Biochemist: The target is a winged helix-turn-helix domain-containing protein from Pseudomonas: MFVESSFHNDFFEETDGEVESGFYYFDNFCFGAKRKMLFFNGETVELGSRASHLLLILLKGCGKVQLKKNLLKAVWGTVVVEECNLRAQIYQIRRALSKGKNQRDILTVPGYGYMFVGSVWVCDCFS

The starting design is an 87-residue minibinder: DLEEIHVQLFKLYSNYSKKEREKVFKKLKKKVGKEDKEVKKKIEEALEIEDPKEQFKALIKAFKENPKMIKLIAKALSKLVKALASQ

A model of the two together, with the target as the first chain:
Amino acid sequence: MFVESSFHNDFFEETDGEVESGFYYFDNFCFGAKRKMLFFNGETVELGSRASHLLLILLKGCGKVQLKKNLLKAVWGTVVVEECNLRAQIYQIRRALSKGKNQRDILTVPGYGYMFVGSVWVCDCFS
Amino acid sequence: DLEEIHVQLFKLYSNYSKKEREKVFKKLKKKVGKEDKEVKKKIEEALEIEDPKEQFKALIKAFKENPKMIKLIAKALSKLVKALASQ
Repeated sequence: MFVESSFHNDFFEETDGEVESGFYYFDNFCFGAKRKMLFFNGETVELGSRASHLLLILLKGCGKVQLKKNLLKAVWGTVVVEECNLRAQIYQIRRALSKGKNQRDILTVPGYGYMFVGSVWVCDCFS
Repeated sequence: DLEEIHVQLFKLYSNYSKKEREKVFKKLKKKVGKEDKEVKKKIEEALEIEDPKEQFKALIKAFKENPKMIKLIAKALSKLVKALASQ
């Protein structure tokens, strides 16, 4: 069993784009940053492309509140969408993560945004 | 292929005992050793690490440093872990 990892990225030296190609591990989930694919116990968990991108951002910023406006810009770019679109994507992520033991990995911070609060272990893979 | 290694290796460390992992690695080493004894040695060195998290990282590093073997390792590891899961 893995010991819970630090949020300080102590086992990464430099992560220029390498976090973009790394793997995130939490609650028997594995998330590959390059293809933005989610796996649970070795099996693919279906997640739409916007939800996958959103999950990556939340995992990269684990332990820090991600402001709604920043999430909207990061995932939708110059496309103007309503906050309900963000809420819908968060819902899809939560549904996907409900397979795991801890269903409180993503915290809503009222008035501000969202934060990934689960224990996350990151493996930087330089291919 | 590297993704498959990460996925299956993590499943192995997350869901299975040290004894079960050792059985998988014994078979993996044998298959790898038929093709590249240097890579087998690197795997053996990584397995000497006692801490599971550090052992995992060392194995990933050993596989990444030997790209010609990655496809074989991914296929072998996937098959071995899936066989274990079907028990």

Where do they meet?

Structural biologist: On the target's strands, around Phe23, Tyr25, Phe39 and Trp121, and on loops carrying Asn28, Arg35, Asn41 and Phe126. The binder presents mainly helices 1 and 4. All structures and mutation effects here are inferred from computational predictions of the interface, not measured.

Biochemist: How's binding affected by glycine in place of the binder's Phe10?

Structural biologist: Negatively, the prediction says. Phe10, on helix 1, rests against the target's Phe2, Tyr25 and Asn28, and the mutant can't be placed reliably. Glycine probably both empties that space and loosens the helix.

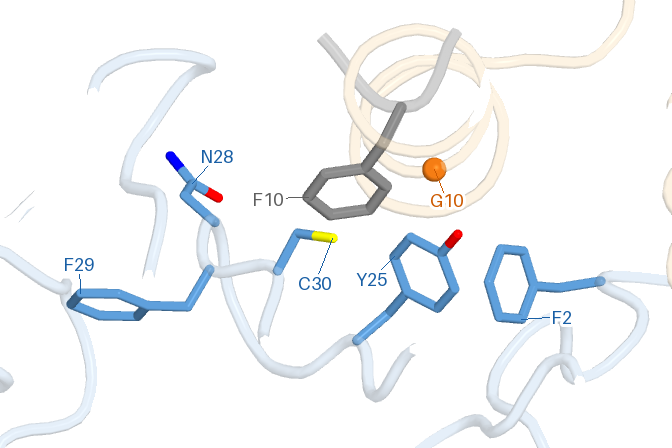
Glycine in place of Phe10, with the old side chain gray, the new residue orange and target Phe2, Tyr25 and Asn28 among those in blue. These views use one predicted model apiece and draw its polar contacts as dashes; the text counts only contacts that most of the models share.

Biochemist: I'm tempted to drop valine in place of Leu2 from the panel. Would I miss a better binder?

Structural biologist: Yes, keep it; it's predicted to bind better. On helix 1, leucine only grazes target Cys125 and Ser127, whereas valine settles against Phe126. Binder Ile60 also gains target Cys123 and Phe126, though binder Tyr13 loses target Phe2. The shorter side chain may let the target's tail lie closer. This becomes the working design.

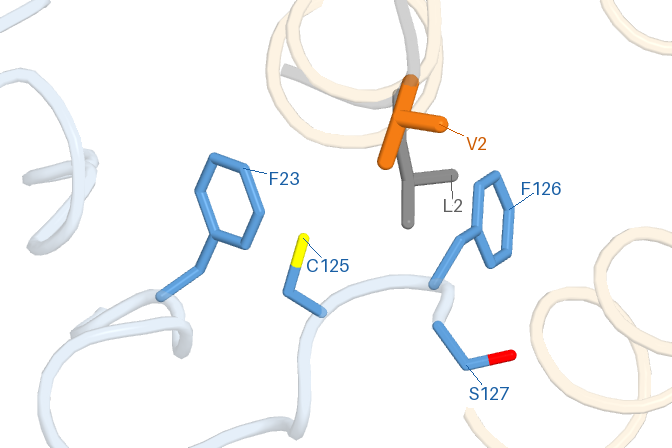
Valine in place of Leu2, near target Cys125, Phe126 and Ser127.

Biochemist: Would ordering phenylalanine in place of Glu3 give me a better binder than I have now?

Structural biologist: No, expect a worse one. Glu3, on helix 1, lies against target Phe23 and Phe39 and forms a salt bridge with Arg35. The ring touches those plus Gly32 and Met37, but can't pair with a charge. Binder Asp1 takes up the salt bridge, apparently without compensating, and Ile60 loses target Phe126.

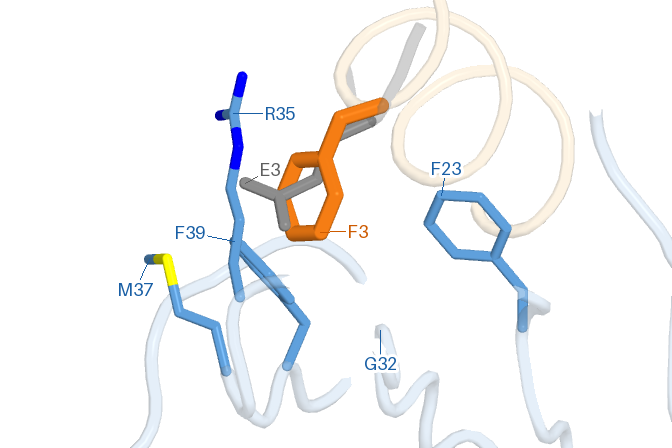
Phenylalanine in place of Glu3, near target Phe23, Arg35 and Phe39.

Biochemist: What does serine in place of Lys64 do to binding?

Structural biologist: Very little, as modelled. Both residues reach target Phe126 from helix 4. Serine adds a hydrogen bond to the backbone of target Cys125, but that may merely replace one to water. The working design keeps lysine.

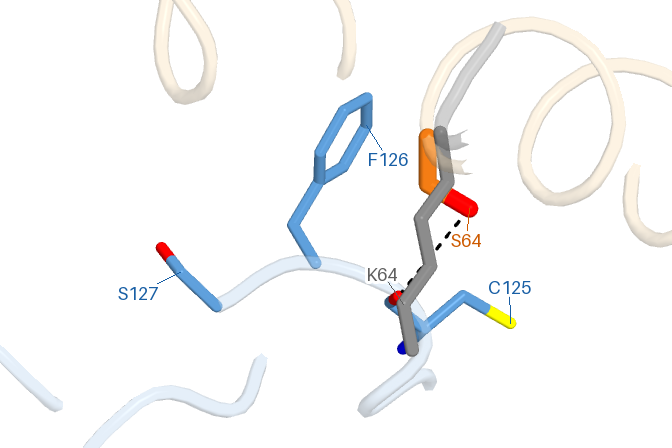
Serine in place of Lys64, beside target Cys125 and Phe126.

Biochemist: If I drop aspartate in place of Pro52, am I missing a better binder?

Structural biologist: No, predicted binding is about the same. Either residue meets target Phe7 from helix 4, so the proline ring seems dispensable. Binder Ile60 loses target Phe126 at no evident cost.

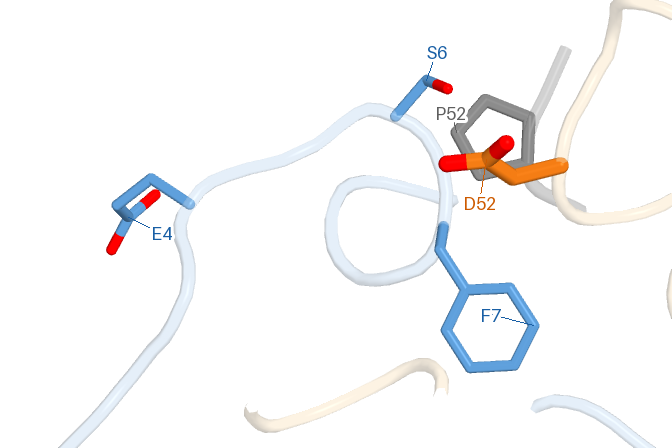
Aspartate in place of Pro52, near target Glu4, Ser6 and Phe7.

Biochemist: Would ordering tyrosine in place of Lys11 get me a better binder?

Structural biologist: No, an equivalent one, by prediction. This helix 1 position leans on target Asn41 either way, which suggests the contact doesn't need lysine's charge.

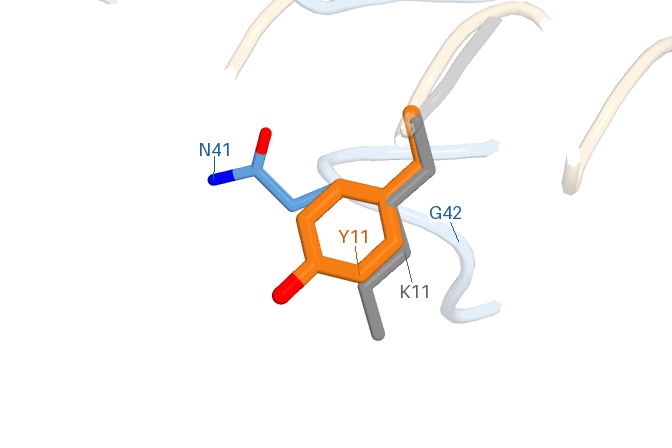
Tyrosine in place of Lys11, near target Asn41 and Gly42, with the old binder laid onto the new pose.

Biochemist: How's binding affected by glutamine in place of Lys57?

Structural biologist: It isn't, really, in the prediction. Lysine, on helix 4, just brushes target Glu13 and Trp121, while glutamine rests properly on Trp121. The pose shifts, binder Lys11 hydrogen-bonds to the backbone of target Asn41, and binder Ile60 leaves target Phe126. Gains and losses may cancel.

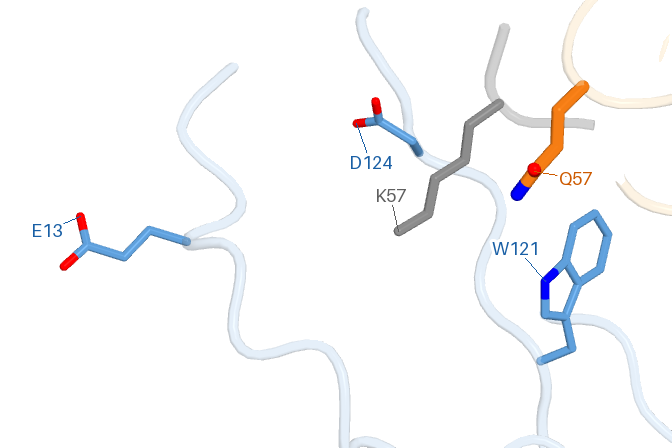
Glutamine in place of Lys57, near target Glu13, Trp121 and Asp124.

Biochemist: I'm inclined to skip threonine in place of Ile5. Would I lose a better binder?

Structural biologist: No, drop it; predicted binding declines. Ile5, on helix 1, lies against target Phe126. The smaller, more polar threonine holds no lasting contact, and binder Ile60 loses target Cys123. That aromatic ring seems to want a hydrophobic neighbour here.

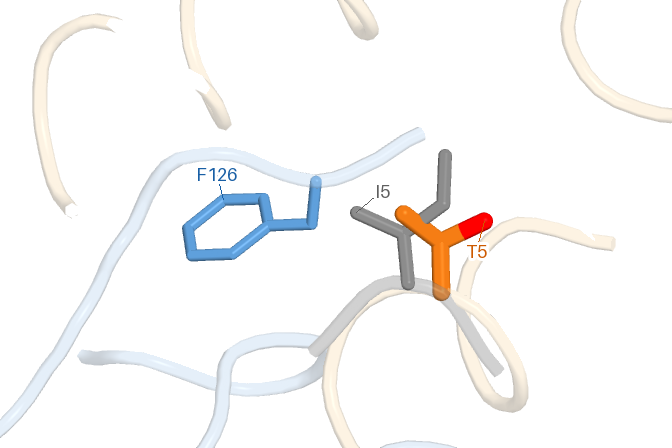
Threonine in place of Ile5, with target Phe126.

Biochemist: Would proline in place of Asn15 give me a better binder?

Structural biologist: No, expect an equivalent one. Asn15, at the end of helix 1, hydrogen-bonds to target Asn28 and Asn41. Proline loses both bonds and hardly reaches Asn41, but binder Ser14 picks up a hydrogen bond to target Asn28, perhaps offsetting the loss.

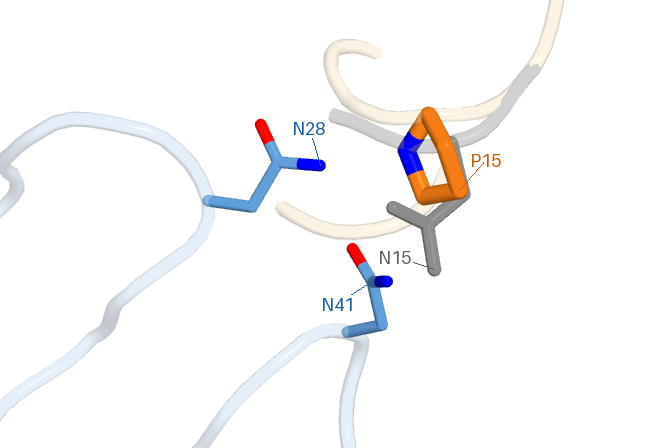
Proline in place of Asn15, near target Asn28 and Asn41, with the old binder laid onto the new pose.

Biochemist: How's binding affected by threonine in place of Val7 together with threonine in place of Pro52?

Structural biologist: Negatively, as computed. Val7, on helix 1, sits against target Phe39 and Gly42, and binder Pro52 against target Phe7. The mutant has no dependable pose. A hydroxyl may suit Val7's nonpolar patch poorly, but neither mutation is isolated.

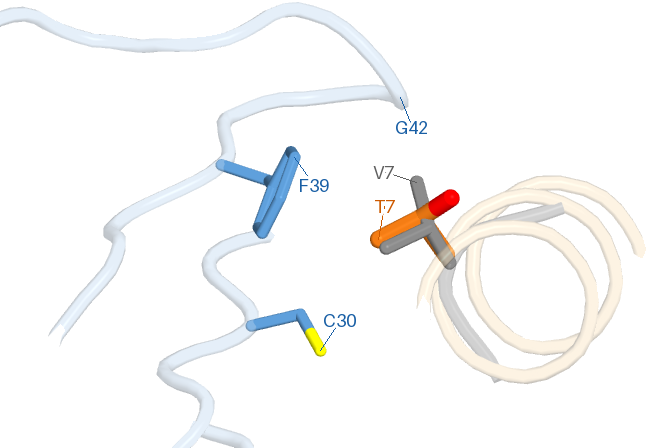
Threonine in place of Val7, near target Cys30, Phe39 and Gly42.

Biochemist: Would I miss a better binder by dropping leucine in place of Val2 with aspartate in place of Lys57?

Structural biologist: No, drop it; modelled binding weakens. Val2 contacts target Phe126, binder Lys57 skims target Glu13 and Trp121, and the mutant's placement is uncertain. Leucine reverses an earlier gain, and aspartate might repel Glu13, so either could contribute.

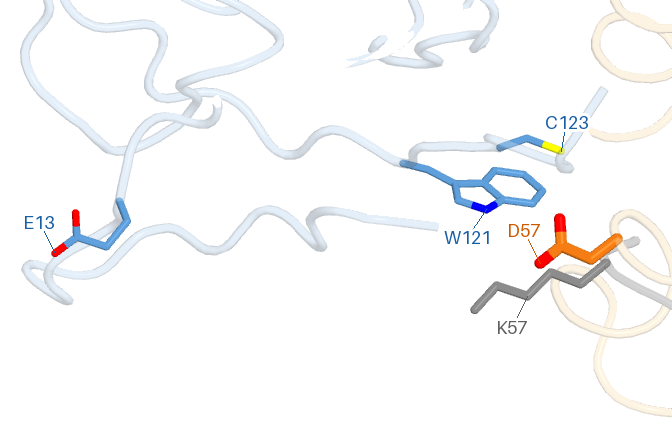
Aspartate in place of Lys57, near target Glu13, Trp121 and Cys123.

Biochemist: Would ordering methionine in place of Ile70 improve on what I have?

Structural biologist: No, it's predicted to be equivalent. Ile70 reaches target Phe126 from helix 5, while methionine finds no regular partner. Binder Ile60 and Lys64 also lose Phe126, and binder His6 gains target Cys125. The contacts don't explain why those losses cost so little.

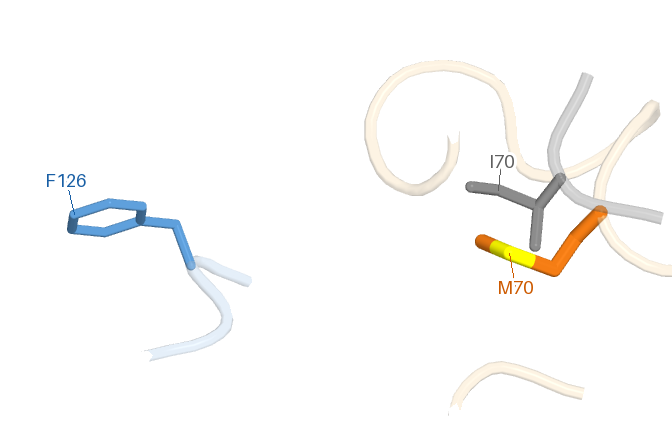
Methionine in place of Ile70, with target Phe126.

Biochemist: How's binding affected by tryptophan in place of Tyr16 plus histidine in place of Phe56?

Structural biologist: Very negatively, by prediction. Tyr16, in a loop, only grazes target Val3, whereas Phe56, on binder helix 4, presses against target Tyr25 and Trp121. No trustworthy pose emerges. Polar histidine may fit that aromatic patch badly, though the bulky tryptophan could also hurt.

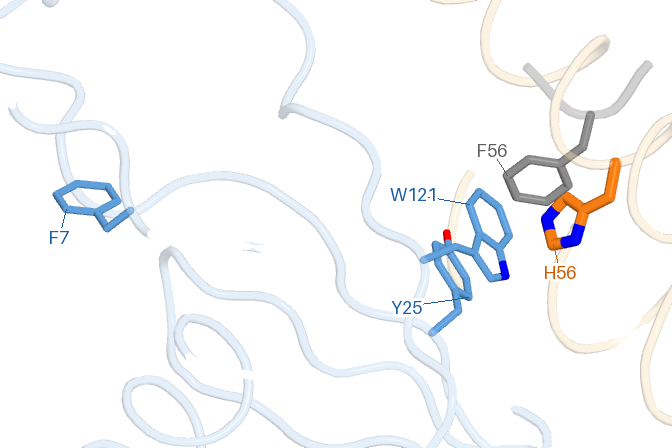
Histidine in place of Phe56, near target Phe7, Tyr25 and Trp121.

Biochemist: I'm tempted to drop the mutant combining tyrosine in place of Lys11 and serine in place of Lys64. Would I miss a better binder?

Structural biologist: Yes, keep it; predicted binding improves, although neither mutation helps alone. Tyrosine still meets target Asn41 and serine target Phe126, which binder Ile60 loses, so the contacts leave the gain unexplained. Both mutations join the working design.

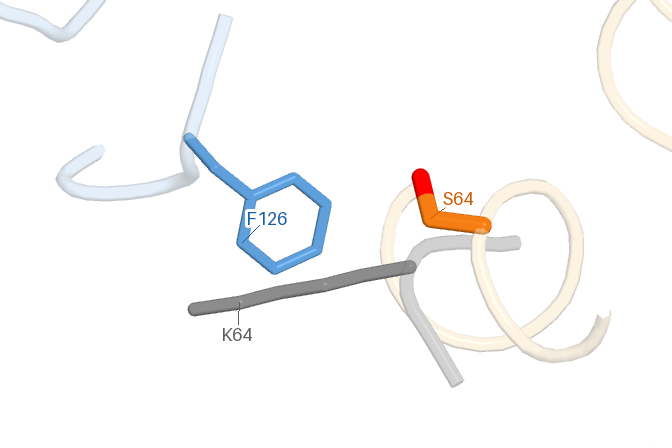
Serine in place of Lys64, beside target Phe126, with the old binder laid onto the new pose.

Biochemist: Would ordering proline in place of Lys53 with leucine in place of Phe56 give me a better binder?

Structural biologist: No, expect a far worse one. Both original residues touch target Phe2, and Phe56 also covers target Tyr25 and Trp121. The mutant can't be positioned with confidence. Proline may disturb helix 4, and leucine gives up aromatic packing, but their effects can't be separated.

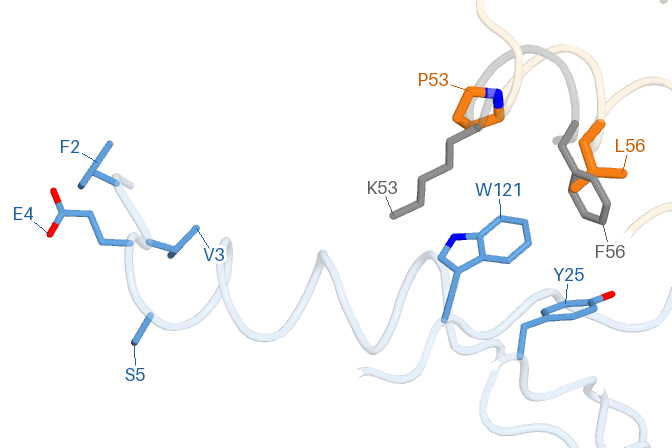
Proline in place of Lys53 and leucine in place of Phe56, near target Phe2, Tyr25 and Trp121.

Biochemist: How's binding affected by aspartate in place of Pro52 with phenylalanine in place of Lys57?

Structural biologist: Positively, as modelled. Lys57 touches only target Trp121, while phenylalanine spreads across Tyr25, Trp121, Val122 and Cys123. Aspartate gives up proline's faint contact with target Phe2. The pose shifts, and binder Val2 gains target Phe23. The ring's fit to these largely hydrophobic strands is a plausible cause, since aspartate alone is neutral in an earlier design, but phenylalanine isn't tried alone. Both are carried forward.

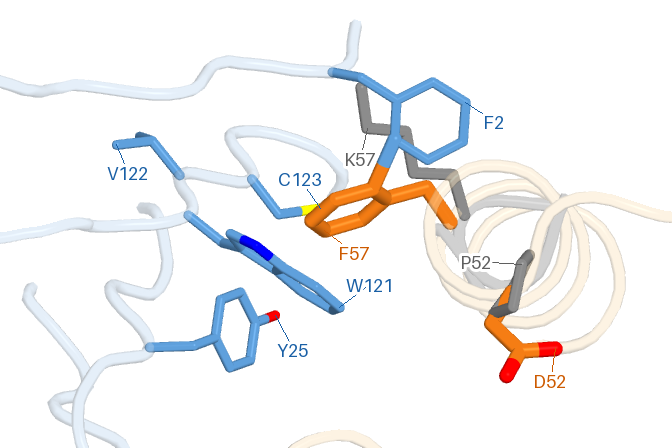
Phenylalanine in place of Lys57 and aspartate in place of Pro52, with target Phe2, Tyr25, Trp121, Val122 and Cys123.

Biochemist: Would dropping leucine in place of Val39 mean missing a better binder?

Structural biologist: Yes, keep it; it's expected to bind better. Neither residue, on helix 3, makes a persistent target contact, so the effect is presumably indirect, perhaps through the binder's own packing. Binder Val2 trades target Phe23 for Ser127, while target Phe126 gains a backbone hydrogen bond with binder His6 and a contact with binder Phe63. Leucine enters the working design.

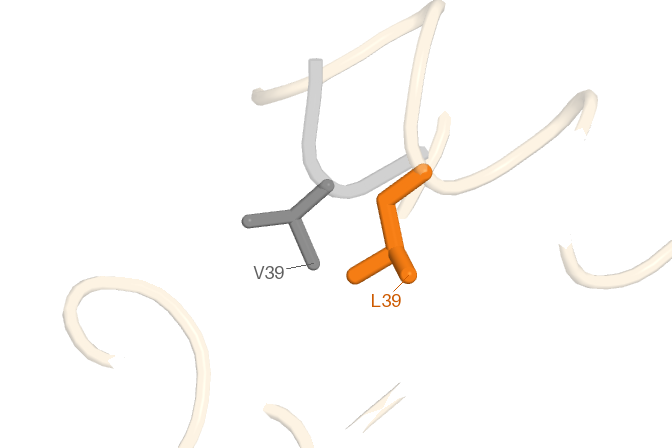
Leucine in place of Val39, with no target residue close enough to draw.

Biochemist: Which design comes out best overall?

Structural biologist: That one, carrying Val2, Tyr11, Leu39, Asp52, Phe57 and Ser64. Its interface is confidently modelled, and it's predicted to bind far better than the start: DVEEIHVQLFYLYSNYSKKEREKVFKKLKKKVGKEDKELKKKIEEALEIEDDKEQFFALIKAFSENPKMIKLIAKALSKLVKALASQ

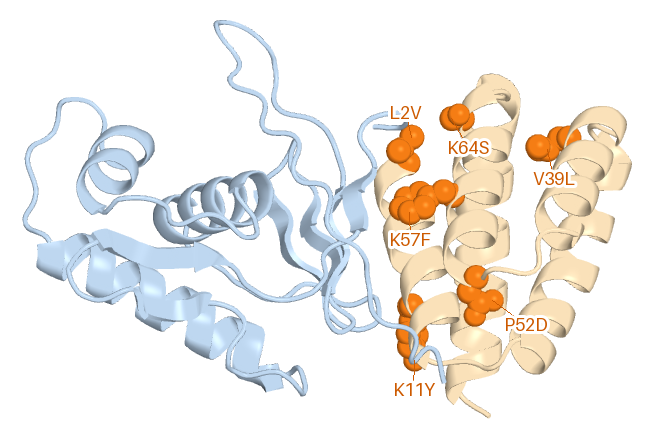
The final complex, target pale blue and binder pale orange, with side chains that differ from the start as orange spheres.

Biochemist: So what does this target want from a binder?

Structural biologist: The predictions favor aromatic rings at binder positions 10, 56 and 57, over target Tyr25 and Trp121, though the case for the last two rests on double mutants. They favor hydrophobic side chains around target Phe126, particularly binder Val2 and Ile5. Along helix 1, Glu3 pairs with target Arg35, binder His6 hydrogen-bonds to target Tyr25, and binder Val7 covers target Phe39.

On the binder, Tyr11 and Ser64 are favored as a pair, and Leu39 away from the interface, while positions 15, 52 and 70 tolerate some change. The predictions argue against glycine at 10, phenylalanine at 3 and threonine at 5 and, less certainly, against a polar residue at 7, an acid at 57 or replacing Phe56.